The target was an ACT domain-containing protein from a Gammaproteobacteria bacterium: MVRYLIRLQDLPGTLSDITEAIGDAGGNIVEVSHQRMFSNLSVKDAGLYLTVKTRGASQSQDILQRLMGLSYETTLLQG

The starting binder was a nanobody (VHH) of 112 residues: EVQLVESGGGLVQAGGSLRLSCVASGILVSTSELAWYRQPPGNERDWVATIYKEYLLYADSVKGRFTVSRDNAKNTLYLQMNSLEPEDTATYYCWDKKSDIWGQGTLVTVSS

A model of the two together, with the target as the first chain:
């Protein structure tokens, strides 16, 4: 399993876009969670964490590129 | 045409519970990305929770106290609010992502 962190300024309205992009790439989403990320300048920063079953590193990287291609600031976390 | 109608608001004492309903038409709650927002008096509208298919997200301030659910046969979205606090006082709205349509809201007042 791998985890993705997507940094969002505004949370709602992105869940369907993100989950569909992962599903279209063949990823199987096991968990989605939200966490507020505090910074010196704003308490409205948020993180969306997704735990995804992938068939391997190639698919995990493909998903990352798809999410970044949709202009989401995405980090693939060590899984 | 998409319409969302909230109901179930009212006056409740702190520690109490209330269930809000959002009856939808023009969309299916089973397949839509829907959210609850609230607007406290004199403040900006705040996100509360989102549901899309099997995926559920909650704001930190309501996690463990609020639960979103659906009744697909009634095409209705619910917000179960438990352990209510005076800070939960607000007008509650449901919102459909695809249409960008809001309901008219239902007022919840939590007294101490």
């Amino acid at each position: 399993m791998v985890r993705y962190l997507i940094r969002l300024q505004d949370l709602p309205g992105t869940l369907s876009d993100i989950t569909e992009a992962i599903g279209d790439a063949g990823g199987n989403i096991v968990e989605v969670s939200h966490q507020r990320m505090f910074s010196n300048l704003s308490v409205k920063d948020a993180g969306l964490y997704l735990t995804v079953k992938t068939r391997g590193a190639s698919q995990s990287q493909d998903i990352l590129q798809r999410l970044m291609g949709l202009s989401y600031e995405t980090t693939l976390l060590q899984g | 045409e998409v319409q969302l109608v909230e109901s179930g608001g009212g006056l409740v004492q702190a520690g109490g519970s209330l269930r809000l309903s959002c009856v939808a038409s023009g969309i299916l709650v089973s397949t839509s990305e829907l959210a609850w927002y609230r607007q406290p008096p004199g403040n900006e509208r705040d996100w509360v929770a989102t549901i899309y298919k099997e995926y559920l997200l909650y704001a930190d301030s309501v996690k463990g106290r609020f639960t979103v659910s659906r009744d697909n046969a009634k095409n209705t979205l619910y917000l179960q609010m438990n352990s209510l606090e005076p800070e939960d006082t607000a007008t509650y709205y449901c919102w459909d992502k695809k249409s960008d349509i809001w309901g008219q809201g239902t007022l919840v007042t939590v007294s101490s």

The site comprised target loop residues Q9 to T14 and R36, a helix bearing L15, S16, D17, T19 and E20, and strand residues including I29, V32 to Q35 and L48. The nanobody, numbered here sequentially, met the loop and helix with E33 of CDR1 and W95 and K97 of CDR3. Its CDR2 spanned helix and strands, while framework residues Y37 and W47 lay against target P12. All structures and outcomes described here were computed, and none was measured in an assay. Each mutant was compared with its parent, the best design up to that point, and substitutions always refer to the binder.

The CDR2 substitutions T50→L and Y55→L together ranked lower than the parent. T50 had only grazed target P12 and L15, whereas Y55 had covered a largely nonpolar patch formed by target L15, T19, I29 and V32. The mutant could not be placed reliably, so neither leucine could be singled out.

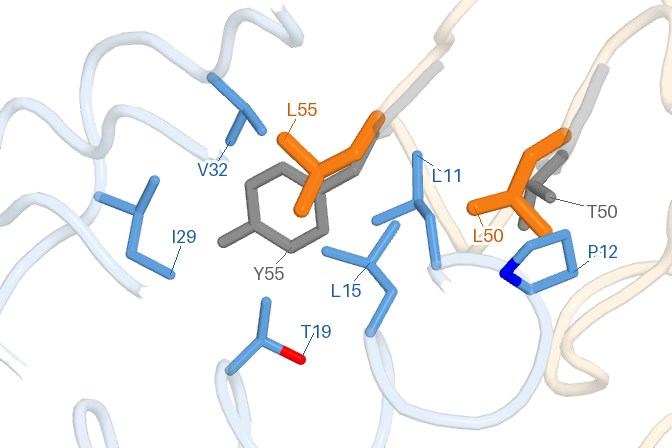
T50→L and Y55→L near target P12, L15, T19, I29 and V32, with old side chains in gray, new ones in orange and target residues in blue. In every panel, a dashed line is a polar contact in that particular model; the description keeps to bonds found in a majority of the models.

Combining E33→Q in CDR1 with Y55→F was predicted to bind worse. E33 had accepted hydrogen bonds from the backbone of target G13, L15 and S16, and also bonded to the S16 side chain. The exposed amides at the start of a helix suit a carboxylate, so neutral glutamine may have been a poorer partner, although the mutant's pose was uncertain.

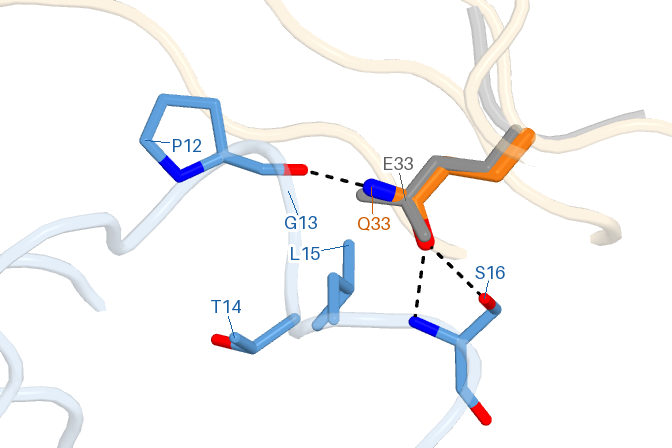
E33→Q beside target G13, T14, L15 and S16.

With Y52→H in CDR2 as its companion, E33→Q ranked far lower. Y52 had rested on target L15, S16 and E20 and donated a hydrogen bond to E20, which the shorter histidine might not reach. Two anchors on the helix had changed at once, and no dependable complex emerged.

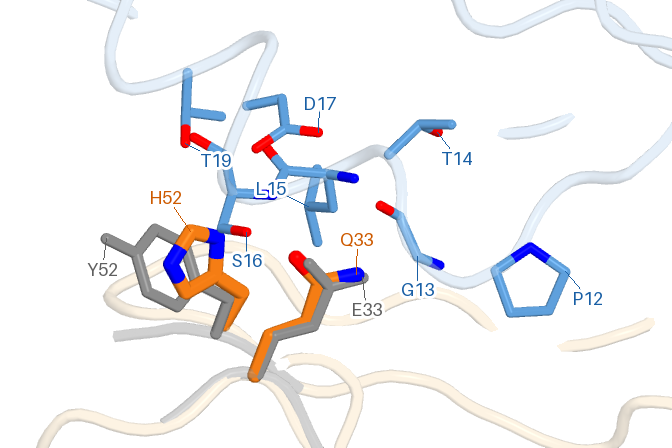
E33→Q and Y52→H, laid onto the parent's pose, near target G13, L15, S16 and T19.

The pair T50→H and Y52→W was inferior by the score. It put a polar ring near target P12 and L15 and a bulkier ring, without a hydroxyl, near target E20. Crowding was a possible cause, but the binding mode remained unresolved.

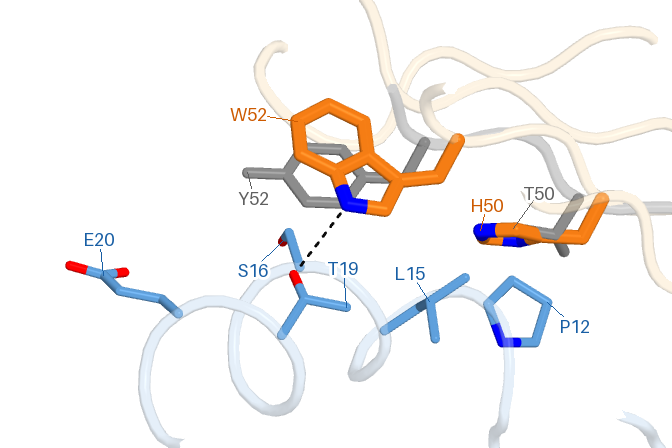
T50→H and Y52→W near target P12, L15, S16 and E20.

Y55→K with Y58→F, both in CDR2, was predicted to be severely damaging. Y58 had merely brushed target H34, while Y55 had covered the nonpolar patch, where burying a charge would be costly. That made lysine the likelier cause, though there was no trustworthy pose to confirm it.

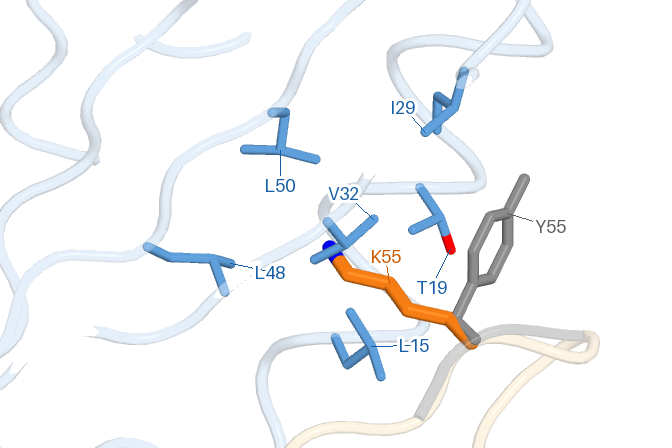
Y55→K, laid onto the parent's pose, among target L15, T19, I29 and V32.

T50→V alone ranked far higher and became the parent. Where threonine had made glancing contact, valine nestled against target L11, P12 and L15. The two side chains are nearly the same shape, so the gain probably came from replacing a hydroxyl with a methyl group in nonpolar surroundings. Nearby, binder L57 exchanged its contact with target L48 for one with H34.

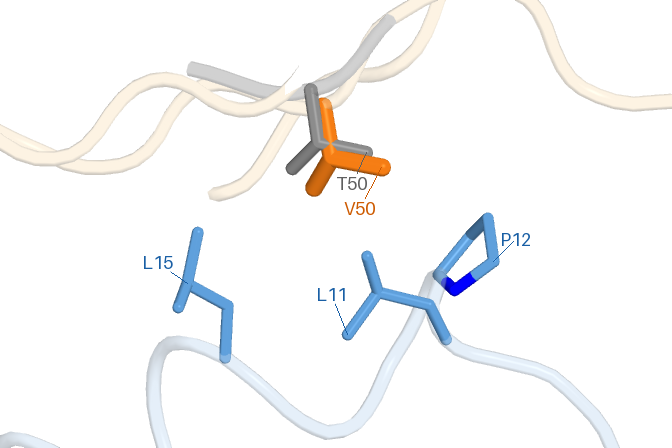
T50→V against target L11, P12 and L15.

A mutant carrying Y52→N and, in CDR3, W95→Y was predicted to bind much worse. Y52 had lain along the target helix and W95 over target P12 and G13. Shrinking both presumably removed supporting surface, but the model gave no clear placement.

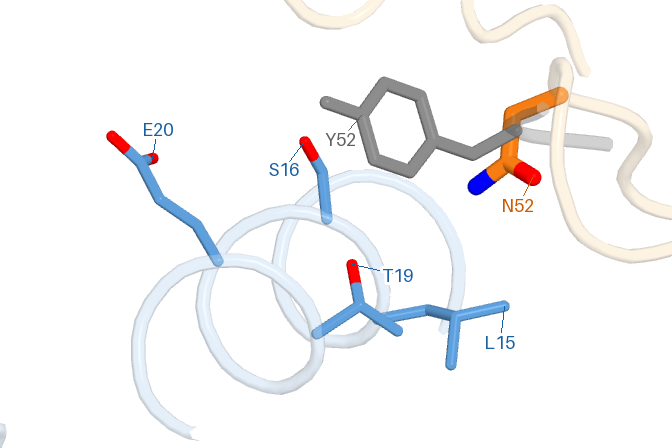
Y52→N beside target L15, S16, T19 and E20.

Y55→F by itself was predicted to be tolerated, ranking about level with the parent, which was retained. Phenylalanine touched target L15, T19, I29 and V32 just as tyrosine had, so the hydroxyl appeared dispensable. This also pointed to E33→Q as the cause of their earlier joint loss, albeit on a different parent.

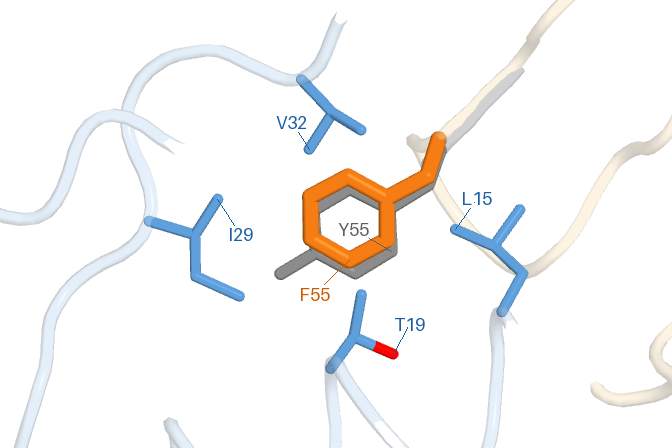
Y55→F over target L15, T19, I29 and V32.

A35→F in CDR1 together with V50→I ranked far lower. F35 still touched target P12, as alanine had, but I50 kept target L11 and L15 while losing P12. Binder Y37 also left P12, and E33 lost its hydrogen bond to the target G13 backbone. The added bulk seemed to have displaced the loop from its seat.

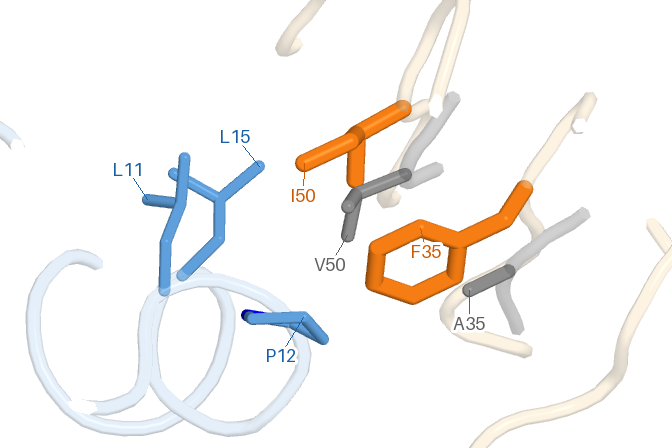
A35→F and V50→I around target L11, P12 and L15.

The CDR2 pair Y52→F and L57→M was predicted to bind worse. Methionine reproduced leucine's contacts with target L11, V32, S33 and H34. Phenylalanine stayed on the helix but could not hydrogen-bond to target E20, and the salt bridge from binder K53 to E20 vanished too. The tyrosine hydroxyl may therefore have helped to hold E20 in place.

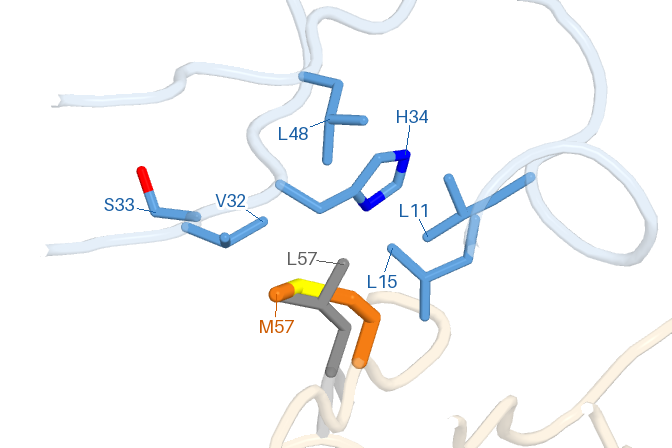
L57→M near target L11, V32, S33 and H34.

I51→T with L56→Y, also in CDR2, was superior by the score, and both were carried forward. Neither original residue had touched the target consistently. T51 only skimmed target L15, Y56 made no lasting contact, and binder L57 lost touch with target H34. The contacts did not explain the gain.

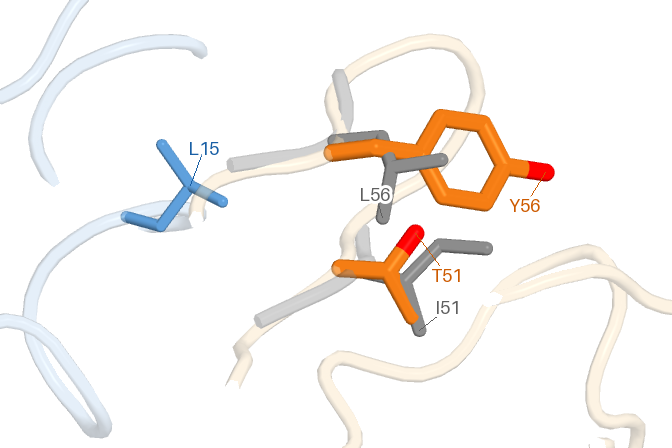
I51→T and L56→Y, with target L15.

The single substitution Y52→S was predicted to be severely damaging. Serine kept a hydroxyl but lacked the ring that had covered target L15 and S16 and carried that group out to E20. The complex could no longer be modelled with confidence, suggesting that a hydroxyl was of little use without the ring.

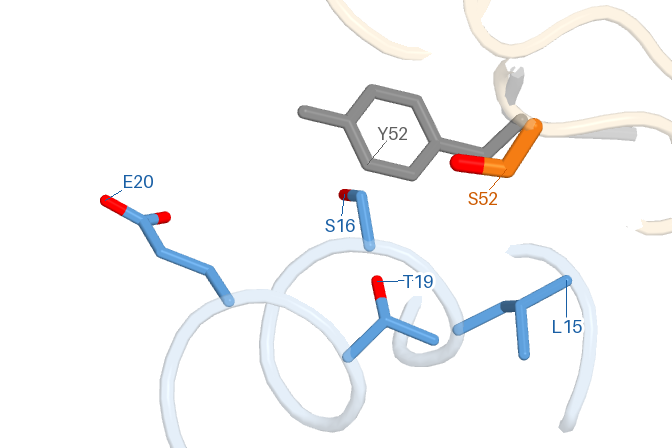
Y52→S beside target L15, S16, T19 and E20.

K53→T and Y55→L together ranked far below the parent. Threonine gave up the salt bridge to target E20 and found no other partner. Leucine retained target L15 and V32 but fell short of T19 and I29. Binder Y52 picked up T19, evidently too little to offset losses both polar and nonpolar.

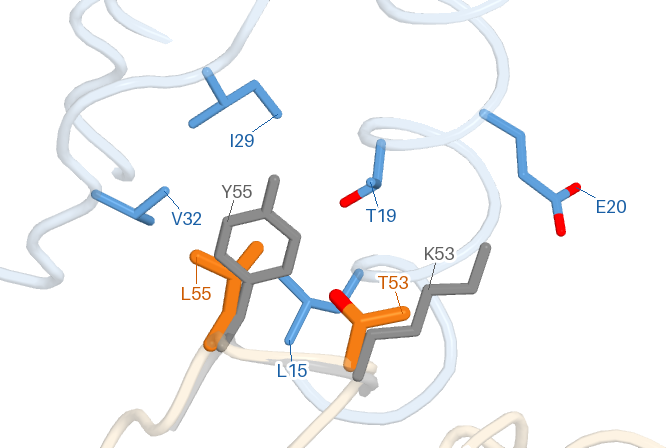
K53→T and Y55→L near target L15, T19, E20, I29 and V32.

The mutant with T51→S and Y52→Q was far inferior by the score. Position 51 remained marginal to target L15. Glutamine still touched target L15 and S16, but hydrogen-bonded to T19 instead of E20. Binder K53 lost its salt bridge and Y55 its contact with L15, again suggesting that Y52 organized its neighbors.

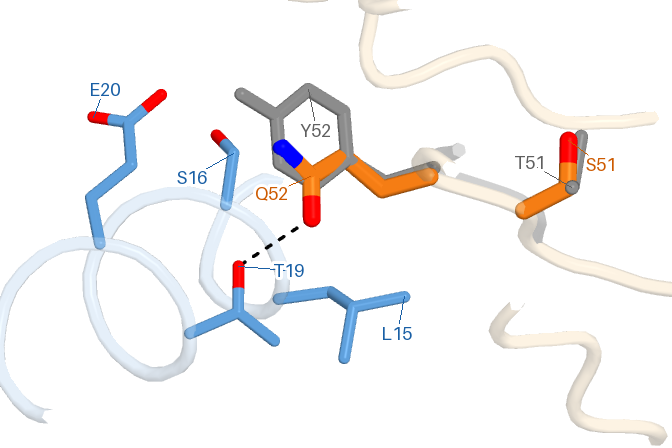
T51→S and Y52→Q beside target L15, S16, T19 and E20.

Y55→F combined with L57→V was predicted to be advantageous, and this mutant became the parent. F55 kept target T19, I29 and V32 while releasing L15. V57 preserved leucine's contacts with target L11, L15, V32 and S33 and added H34, and framework D46 formed a salt bridge with target R36. Because Y55→F had been neutral on an earlier parent, the compact valine was the likelier source of the gain, perhaps by permitting a closer approach to the strand.

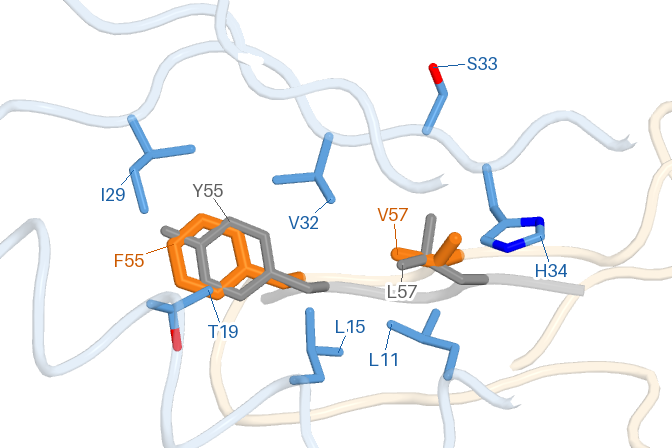
Y55→F and L57→V against target L11, L15, T19, I29, V32, S33 and H34.

F55→A on its own ranked far lower. Alanine reached only target L15, leaving T19, I29 and V32 without the ring's cover, and the bridge from binder D46 to target R36 disappeared. This patch apparently needed a broad nonpolar face.

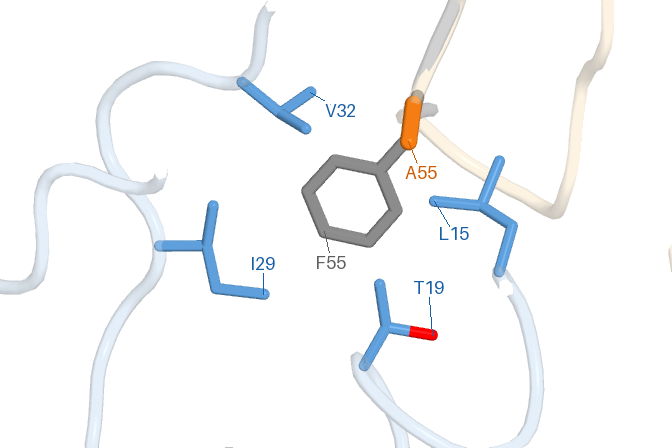
F55→A near target L15, T19, I29 and V32.

V50→G with F55→N was predicted to bind much worse. Glycine removed the side chain that had met target L11, P12 and L15, while asparagine offered a small polar amide to the patch around target I29 and V32. No credible pose was found, consistent with the loss of both hydrophobic anchors.

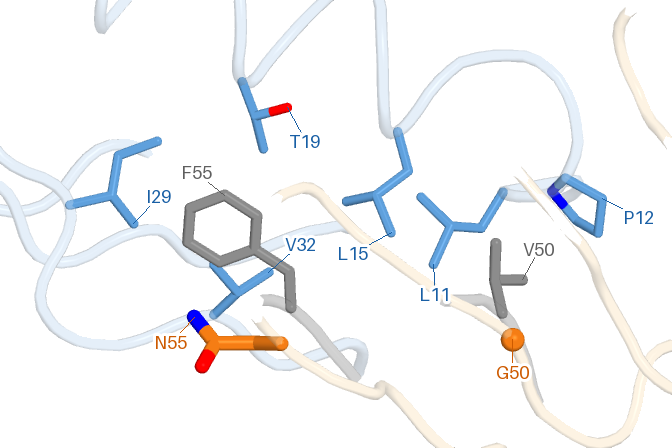
V50→G and F55→N, laid onto the parent's pose, near target L11, P12, L15, I29 and V32.

Y58→R was inferior to the parent by the score. Arginine, like tyrosine, made only fleeting contact with target H34, so the interface offered no evident reason for the decline.

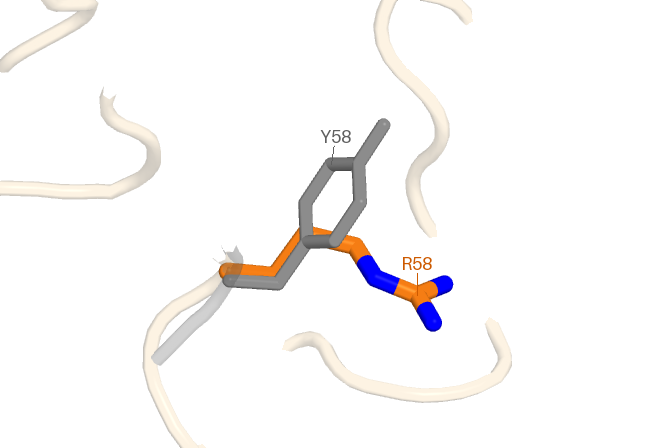
Y58→R, with no target residue close enough to be drawn.

The double reversion V50→T and V57→L ranked far lower. Threonine held target L15 but lost L11 and P12, and leucine traded target H34 for L48. Binder F55 regained target L15, while D46 moved away from both its partner R36 and the like-charged D10 of the target. The result agreed with the earlier preference for valine at 50, without separating the two substitutions.

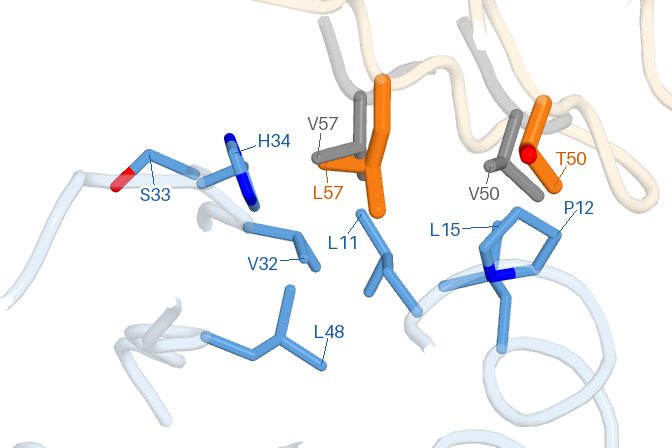
V50→T and V57→L near target L11, P12, L15, V32, H34 and L48.

The best design overall carried T50→V, I51→T, Y55→F, L56→Y and L57→V, all in CDR2. It ranked far higher than the starting nanobody, and its interface was predicted with confidence.

Its sequence was: EVQLVESGGGLVQAGGSLRLSCVASGILVSTSELAWYRQPPGNERDWVAVTYKEFYVYADSVKGRFTVSRDNAKNTLYLQMNSLEPEDTATYYCWDKKSDIWGQGTLVTVSS

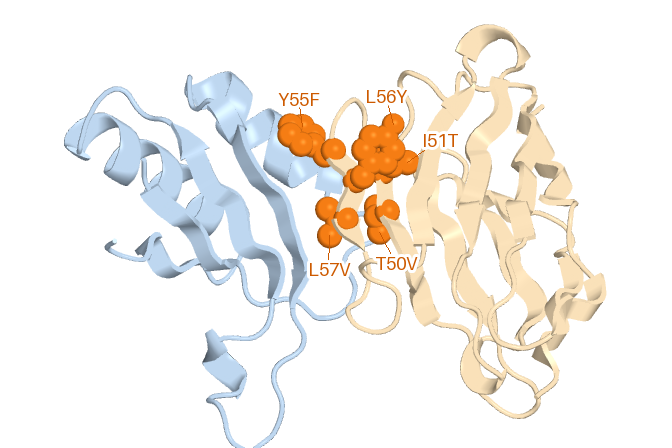
The final complex, with the target in pale blue, the binder in pale orange and the side chains that differ from the start as orange spheres.

For this target, the predictions favored a closely fitted hydrophobic center bordered by polar anchors. The center called for valine at binder position 50, against target L11, P12 and L15, an aromatic ring at 55 over target T19, I29 and V32, and probably valine at 57 along the strand. At the helix, they favored keeping Y52, whose ring and hydroxyl both appeared to matter, with K53 opposite target E20 and E33 at the helix's start. Binder W47, W95 and K97 supported the interface throughout, the last pairing with target D17, but their contributions were not isolated. T51 and Y56 helped as a pair, and Y58 was preferred to arginine, for reasons the contacts did not reveal.

The changes to avoid, by these predictions, were extra bulk around target P12, a polar or absent side chain at binder position 50, a small or charged one at 55, and any replacement that gave up the bonds to target E20 or the backbone at the start of the helix.